User: The target is a UBC core domain-containing protein from Archaea.

Target sequence: MSIPSTKPATEQDLFVENDTHGFEEKTEIEAPKMHSVLVDGWPAKAGVGSFGAFSTRIVIKFDSPHPEYGEEFATKHFMFDESQPGLVRWGHDNATMRIQKILEQ

Starting antibody Fv: VH: QVQLKESGPGLVAPSQSLSITCTVSGFSLADSDVSWIRQPPGKGLEWLGVIFFDGFTQYNSAFLSRLSISKDNSKSQVFLKMNSLQTDDTAIYYCVRIRYNRFDVWGAGTTVTVSS VL: DVLMTQTPLSLPVSLGDQASISCRSSQSLKYYFLSPFLEWYLQKPGQSPQLLIYKVSKRFSGVPDRFSGSGSGTDFTLKINRVEAEDLGLYYCFQDLNYPDTFGGGTKLEIK

Predicted complex (target, then binder):
């Protein structure tokens, strides 16, 4: 079993483009391709983009359920910390996530 | 113990401005998001807006022209200002902490009556 | 804006009855692989609202297992298996997929 190479994720690294026109249901198969990451060491897929009208979010689908966040999680407002690469704040009681982008070999 | 306490004017004349202060304790405004929600008499809840941990705000578009939310982290206070009040702005006004994107702790609310 | 329509407006029950409250959204709350952005709140008489259910069916800490949520897309249901006196009050559904955040009109659970 190989250990993947990673780097601290930037917001740009995680960008996804998705269509938020219309208010019809967005099914799972319609989801944009997400980026392979570790969130606090947990394997997941993540994307930053428009997820809902007027909502920019980090959206995370964990490969296996995370004990705190479950199978999937979406932020509201968030900020990538300028002084700590890959660290994201998303407002509650010093809540942070450290996101590492998995580099494809 | 986490608490939010609203303090407002009680009675306001039509066309005047409303100012409400939410004083929080047991948590830091620098690390938390706070929403304002109101409840008109005999009616349901209405979301007004939010101020996030970093000071960014988002407003309900129905109030955008007359609503302002701000805070002072050092005083543990969040402020609501609403201009051009009318009688249908009569309501209980709540400040509410957001945690894990949910409204987990609510203030007791302050009643504002708009009457001539 | 997402309109949230609750039925019934008033739900009279006897203690021990099963209660069922419906919430319908004007737009789907399902977004890709995410659980629908649907929550339930209870406002007991003389109190501020409190969270009961999030992500359609997840009970908040301390909420008894007689409360259950279900649904998908635009149709959601809160059920109370055996109503107790402490369950009486106003129930609200809530969505936060699309700004502005919106609540349903409320359902009053009350004694017959």
């Amino acid at each position: 079993m190989s250990i993947p190479s990673t780097k601290p994720a930037t917001e740009q690294d995680l960008f996804v483009e998705n269509d938020t026109h219309g208010f019809e249901e967005k099914t799972e198969i319609e989801a944009p391709k997400m980026h392979s990451v570790l969130v606090d060491g947990w394997p997941a897929k993540a994307g930053v983009g428009s997820f809902g009208a007027f909502s920019t979010r980090i959206v995370i689908k964990f490969d296996s359920p995370h004990p705190e966040y479950g199978e999937e999680f979406a932020t509201k407002h968030f900020m990538f910390d300028e002084s700590q690469p890959g660290l994201v704040r998303w407002g509650h009681d010093n809540a942070t996530m450290r996101i590492q982008k998995i580099l494809e070999q | 113990q986490v608490q939010l306490k609203e303090s407002g004017p009680g009675l306001v004349a039509p066309s005047q401005s409303l100012s409400i202060t939410c004083t929080v304790s047991g948590f830091s405004l620098a690390d938390s998001d706070v929403s304002w929600i109101r409840q008109p008499p005999g009616k349901g809840l209405e979301w007004l807006g939010v101020i996030f941990f970093d000071g960014f705000t988002q407003y309900n578009s129905a109030f955008l022209s007359r609503l302002s939310i701000s805070k002072d982290n050092s005083k543990s206070q969040v402020f609501l200002k609403m201009n051009s009040l009318q009688t249908d702005d009569t309501a209980i006004y709540y400040c509410v902490r957001i945690r894990y994107n949910r409204f987990d702790v609510w203030g007791a609310g302050t009643t504002v009556t708009v009457s001539s | 804006d997402v309109l949230m329509t609750q039925t019934p407006l008033s739900l009279p029950v006897s203690l021990g009855d099963q209660a069922s409250i419906s919430c319908r959204s004007s737009q789907s709350l399902k977004y890709y692989f995410l659980s629908p952005f649907l929550e339930w709140y209870l406002q007991k008489p003389g109190q501020s609202p409190q969270l009961l259910i999030y992500k359609v069916s997840k009970r908040f800490s301390g909420v008894p297992d007689r409360f259950s949520g279900s649904g998908s897309g635009t149709d959601f249901t809160l059920k109370i298996n055996r109503v107790e006196a402490e369950d009486l009050g106003l129930y609200y559904c809530f969505q936060d997929l699309n700004y502005p955040d919106t609540f349903g009109g409320g359902t009053k659970l009350e004694i017959k």

Model: Every structure and binding effect described here is a computed prediction, not a measurement.

User: With each chain numbered sequentially, heavy and light residues marked H: and L:, and target residues unprefixed, what does L:Q27Y + L:K30Y + L:K55R do?

Model: L:Gln27 rests on Phe23, L:Lys30 touches Glu25, and L:Lys55 holds Glu72 through a salt bridge and a hydrogen bond to its backbone. The mutant comes out behind in the prediction, so the starting design remains the template, the best design so far. Neither tyrosine finds a firm contact, and the arginine keeps only the salt bridge. Any of these losses may contribute.

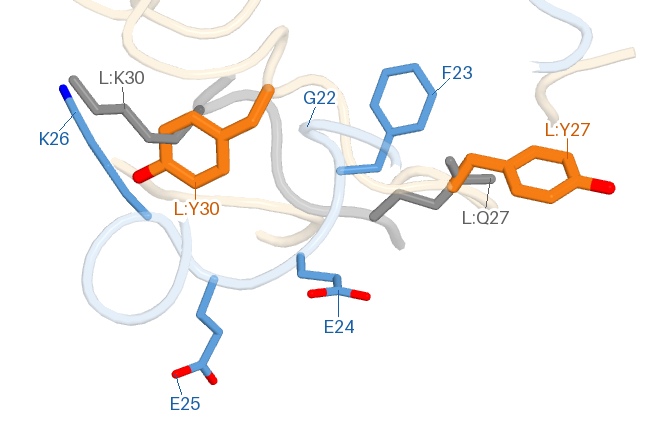
L:K30Y and L:Q27Y near Phe23, Glu25 and Lys26, with old side chains gray, new ones orange and target residues blue. In every panel, a dashed line is a polar contact in that particular model; the text follows the consensus of the predictions, so the two can differ.

User: What about L:L34Y?

Model: L:Leu34, in CDR-L1, sits against Val59, Glu72 and Ala74. The replacement is predicted to weaken binding. Tyrosine touches only Glu72, suggesting that the larger ring fits this small, partly hydrophobic patch poorly.

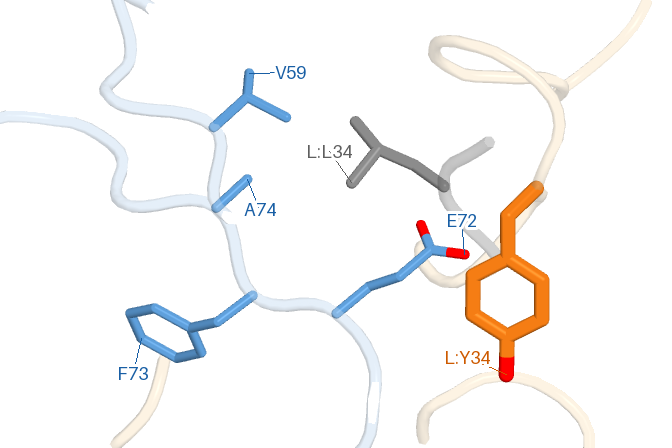
L:L34Y beside Val59, Glu72 and Ala74.

User: And L:Y31S + L:Y32T + L:L34K?

Model: Both tyrosines contact Lys26 and Phe51, L:Tyr32 also covers Glu30 through Pro32, and L:Leu34 occupies the Val59 patch. Predicted affinity falls sharply. No reliable bound arrangement emerges, so new contacts are unknown. Removing two rings while adding a charge at a nonpolar spot plausibly undermines CDR-L1 packing.

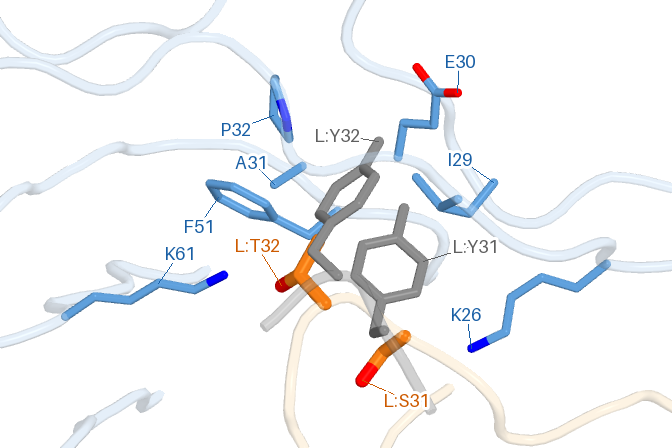
L:Y32T and L:Y31S with Lys26, Pro32 and Phe51.

User: How does H:F56W + H:R97Q + L:F33K + L:F37Y fare?

Model: H:Phe56 touches His77, H:Arg97 pairs with Asp93, and L:Phe37 meets Arg57 and Ala74. L:Phe33 lies across a surface including Met34, Val59, Ile60 and Lys61. This mutant underperforms the template in silico. The antibody shifts, with H:Trp56 still on His77 and L:Tyr37 hydrogen-bonding to the Ala74 backbone, while H:Gln97 and L:Lys33 lack stable partners. Losing the L:Phe33 packing is a likely cost, though it is not isolated.

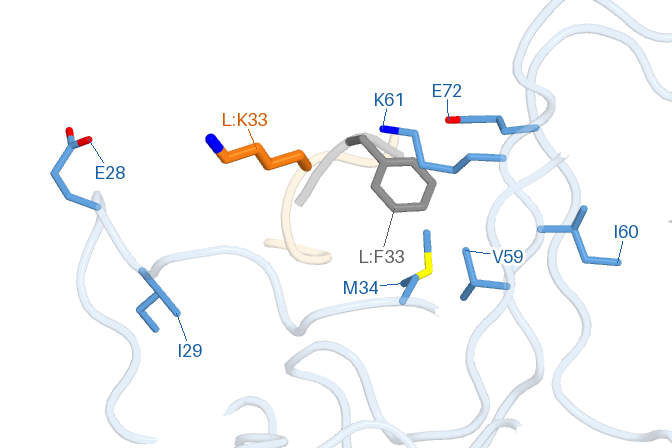
L:F33K near Met34, Val59, Ile60 and Lys61.

User: What happens with L:Y31I + L:K55E + L:N98V?

Model: L:Tyr31 contacts Lys26 and Phe51, L:Lys55 pairs with Glu72, and L:Asn98 hydrogen-bonds to the Ala53 backbone. Predicted affinity is about unchanged, and the template stays. Isoleucine retains Phe51, valine only grazes Phe54, and glutamate puts a negative charge near Glu72. The contacts do not explain why this is tolerated.

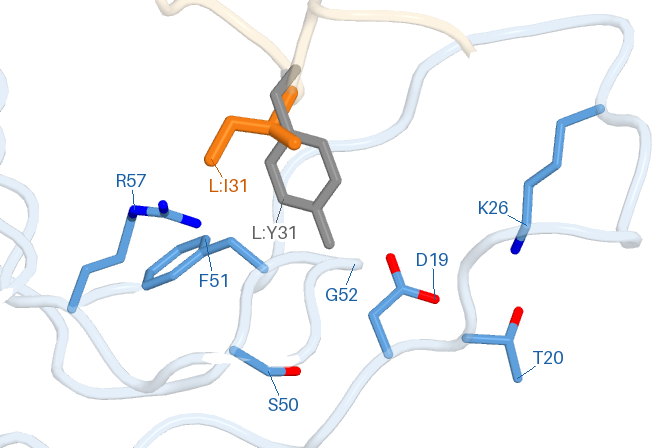
L:Y31I with Lys26, Phe51 and Arg57.

User: What does H:Y100P do?

Model: H:Tyr100, in CDR-H3, hydrogen-bonds to Glu68 and leans on Tyr69, Trp90 and His92. The mutant comes out roughly level in the prediction and is not kept. Proline touches Phe73 and His92, which may partly make up for the missing ring.

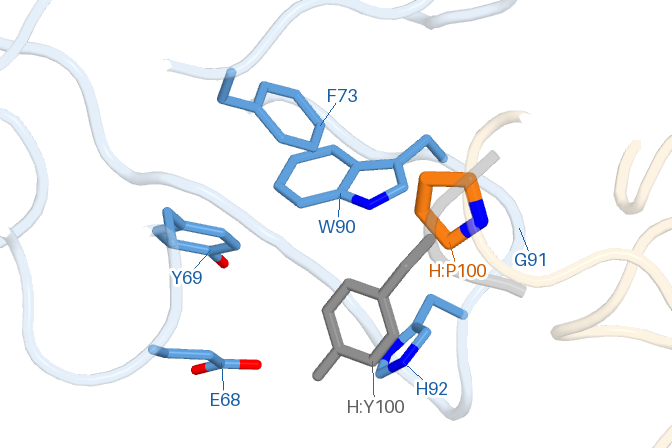
H:Y100P among Glu68, Phe73, Trp90 and His92.

User: And H:Y100R + L:L34A + L:N98D?

Model: The original residues engage the Glu68 region, the Val59 patch and Ala53, respectively. Together, the replacements are expected to reduce affinity. Arginine forms a salt bridge with Glu68, and aspartate hydrogen-bonds to the backbone of Ala53 and Ser55, but alanine scarcely reaches Val59 and Glu72. As with L:L34Y, lost leucine packing is a plausible cause.

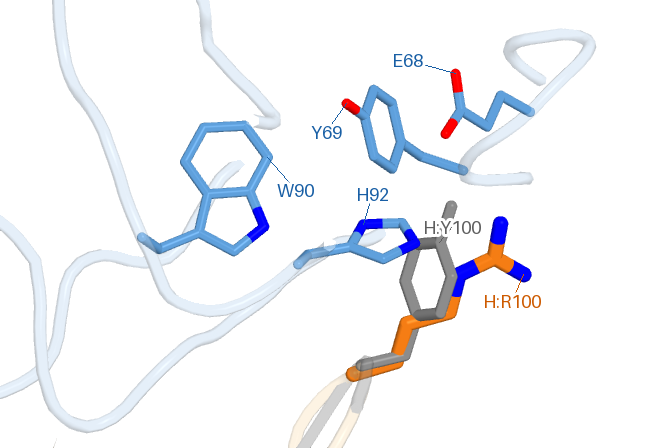
H:Y100R beside Glu68, Tyr69 and His92.

User: What about L:K30Q?

Model: L:Lys30 lies against Glu25. Predicted binding stays about the same, so the template is retained. Glutamine makes no lasting contact, which suggests that this CDR-L1 interaction contributes little.

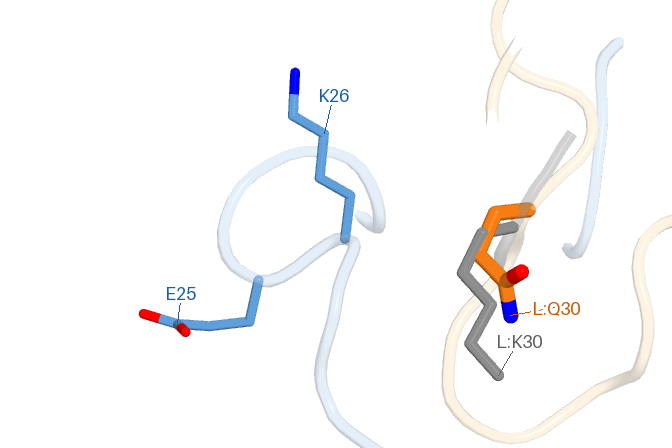
L:K30Q near Glu25 and Lys26.

User: How does H:F27D + H:D31S + H:F53M + H:D54N compare?

Model: H:Phe27 brushes Asp93, while H:Asp31 pairs with Arg89 and makes backbone hydrogen bonds to His92 and Asp93. H:Phe53 spans His77 through Met79 and Arg89 through Gly91, and H:Asp54 hydrogen-bonds to His77. The mutant comes out far behind in the prediction. It cannot be placed reliably on the target, perhaps because a broad aromatic contact and a salt bridge disappear together.

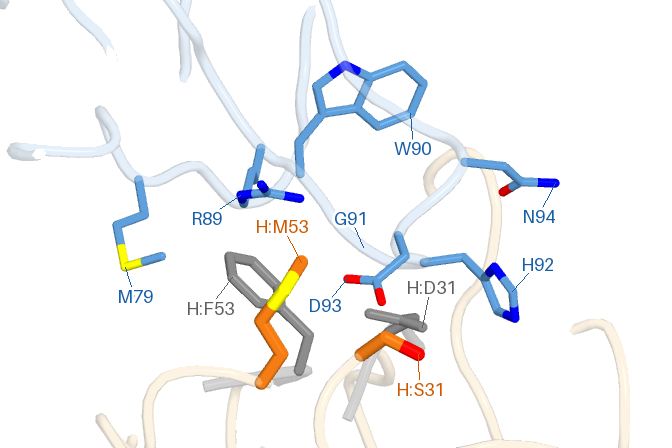
H:F53M and H:D31S with Met79, Arg89, Trp90 and His92.

User: What follows from L:D101G?

Model: L:Asp101, in CDR-L3, forms a salt bridge with Lys76. Predicted affinity falls. Glycine has no side chain to meet Lys76 and may also loosen the loop, and contacts gained elsewhere apparently do not compensate.

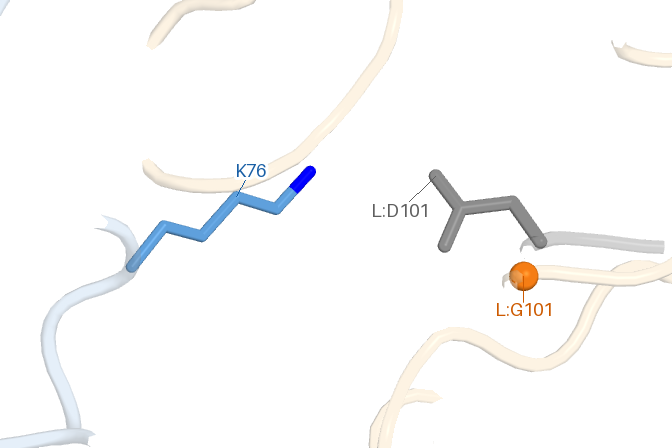
L:D101G next to Lys76.

User: And from H:R99E?

Model: H:Arg99, in CDR-H3, touches His92 and forms a salt bridge with Asp93. The replacement is predicted to strengthen binding, and this mutant becomes the template. Glutamate stays against His92 and adds a hydrogen bond to it, although the Asp93 salt bridges from this position and from H:Arg97 both vanish. A hydrogen-bond acceptor may simply suit the histidine better.

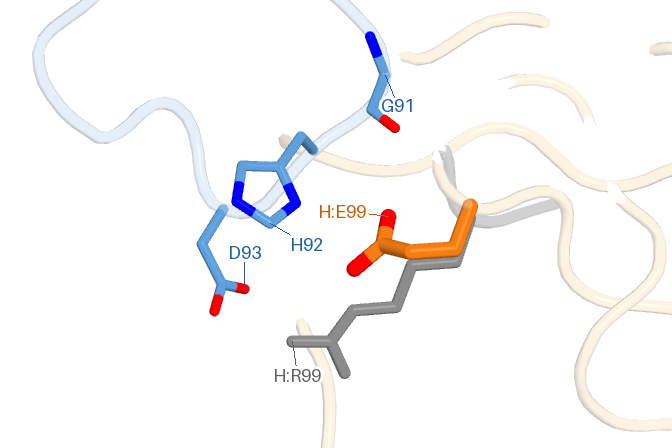
H:R99E beside His92 and Asp93.

User: On that template, what does H:D54S + H:F56V + H:N101E + L:D101Y do?

Model: H:Asp54 and H:Phe56 contact His77, H:Asn101 hydrogen-bonds to the Ala74 backbone and touches Lys76, and L:Asp101 pairs with that lysine. The mutant outperforms the template in silico, so all four replacements carry forward.

The smaller serine and valine still reach His77. H:Glu101 fits against Phe73, Thr75, Lys76 and Trp90 and hydrogen-bonds to the Lys76 backbone. Its wider reach may help, though no replacement can be credited alone. L:Tyr101, unlike glycine, also touches Lys76, suggesting that packing can stand in for the salt bridge.

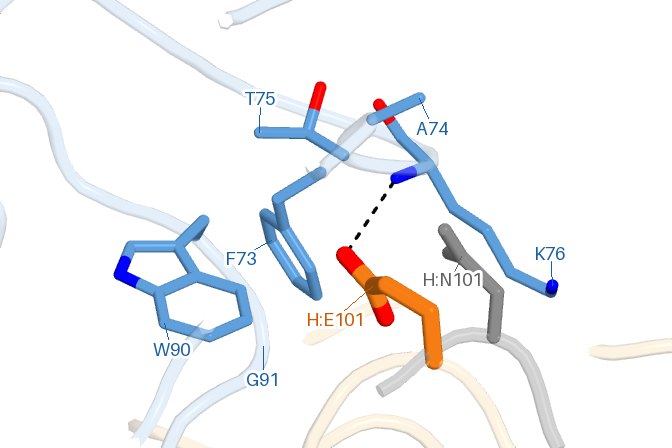
H:N101E among Phe73, Thr75, Lys76 and Trp90.

User: What about H:F27R + H:F53R + L:Y31F + L:D96M?

Model: In this template, H:Phe27 touches Asp93 and H:Phe53 covers the surface around His77 and Arg89. L:Tyr31 hydrogen-bonds to Asp19, and L:Asp96 pairs with Lys76. The combination is expected to reduce affinity greatly. There is no dependable complex to inspect, but placing arginine near Arg89 and removing an acidic partner of Lys76 could both hurt.

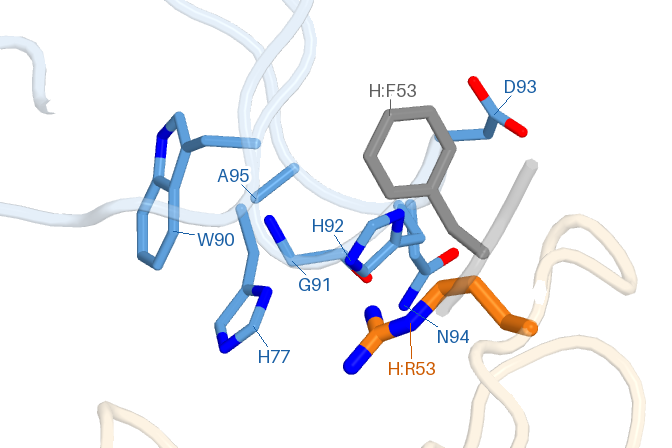
H:F53R near His77, Trp90 and Gly91.

User: And H:D31N + H:F53V + H:E101I?

Model: H:Asp31 pairs with Arg89, H:Phe53 lies alongside, and H:Glu101 hydrogen-bonds to Lys76. Predicted affinity falls steeply, leaving the template in place. The binding geometry is again unresolved. Neutralizing two acids and shrinking the ring probably strips away both polar contacts and packing.

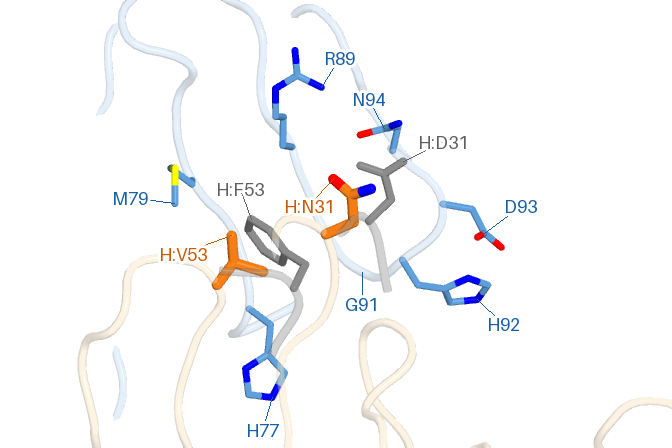
H:D31N and H:F53V with His77, Met79 and Arg89.

User: How does L:Y31Q + L:Y32H + L:Y101W fare?

Model: Both CDR-L1 tyrosines hydrogen-bond to Asp19 in the template, with L:Tyr31 on Phe51 and Val59, and L:Tyr32 on Ala31 and Pro32. L:Tyr101 touches Lys76. This mutant comes out ahead in the prediction and becomes the template.

Glutamine and histidine both hydrogen-bond to Asn18 and contact Phe51. The histidine also bonds to the Ile29 backbone while keeping Ala31 and Pro32, and tryptophan stays on Lys76. New polar links with preserved packing may explain the gain, but the three contributions cannot be separated.

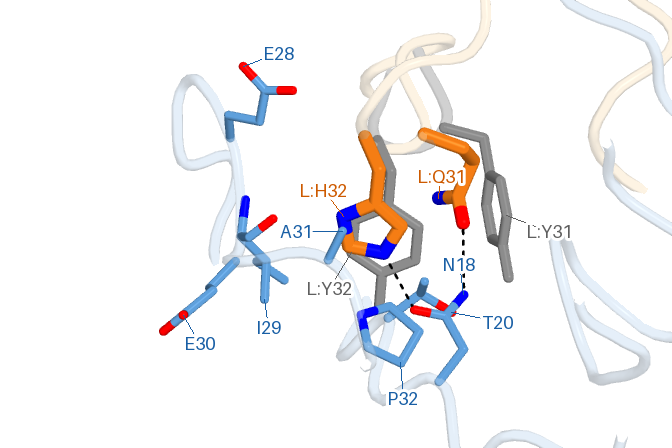
L:Y32H and L:Y31Q beside Asn18, Ile29, Ala31 and Pro32.

User: Which design is best overall?

Model: The latest template, which comes out far ahead of the starting design in the prediction. It carries H:D54S + H:F56V + H:R99E + H:N101E + L:Y31Q + L:Y32H + L:D101W.

Final sequence: VH: QVQLKESGPGLVAPSQSLSITCTVSGFSLADSDVSWIRQPPGKGLEWLGVIFFSGVTQYNSAFLSRLSISKDNSKSQVFLKMNSLQTDDTAIYYCVRIEYERFDVWGAGTTVTVSS VL: DVLMTQTPLSLPVSLGDQASISCRSSQSLKQHFLSPFLEWYLQKPGQSPQLLIYKVSKRFSGVPDRFSGSGSGTDFTLKINRVEAEDLGLYYCFQDLNYPWTFGGGTKLEIK

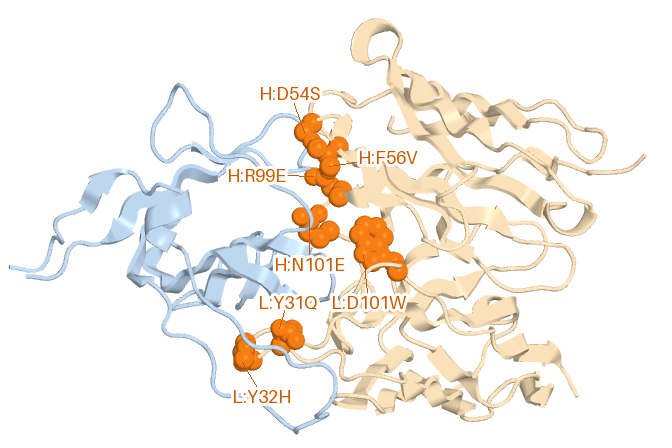
The final complex, with the target pale blue, the antibody pale orange and side chains that differ from the start as orange spheres.

User: What does this target want from a binder?

Model: The predictions favor keeping hydrophobic contacts in two places: H:Phe53 against Met79 and Trp90, and L:Phe33 with L:Leu34 around Val59. Every mutant altering these residues underperforms in silico, although only the leucine is replaced alone.

They also favor acids at H:Asp31 for Arg89, L:Asp96 and H:Glu101 around Lys76, and H:Glu99 for His92, the last supported by a single replacement. Within combinations, they favor an aromatic such as L:Trp101 on Lys76 and the hydrogen-bonding L:Gln31 and L:His32 near Asn18, while the small H:Ser54 and H:Val56 suffice at His77.

L:Lys30 and H:Tyr100 appear more forgiving. The changes to avoid, on these predictions, are removing the H:Phe53 ring, resizing L:Leu34, putting positive charge into either hydrophobic contact, and leaving a glycine opposite Lys76.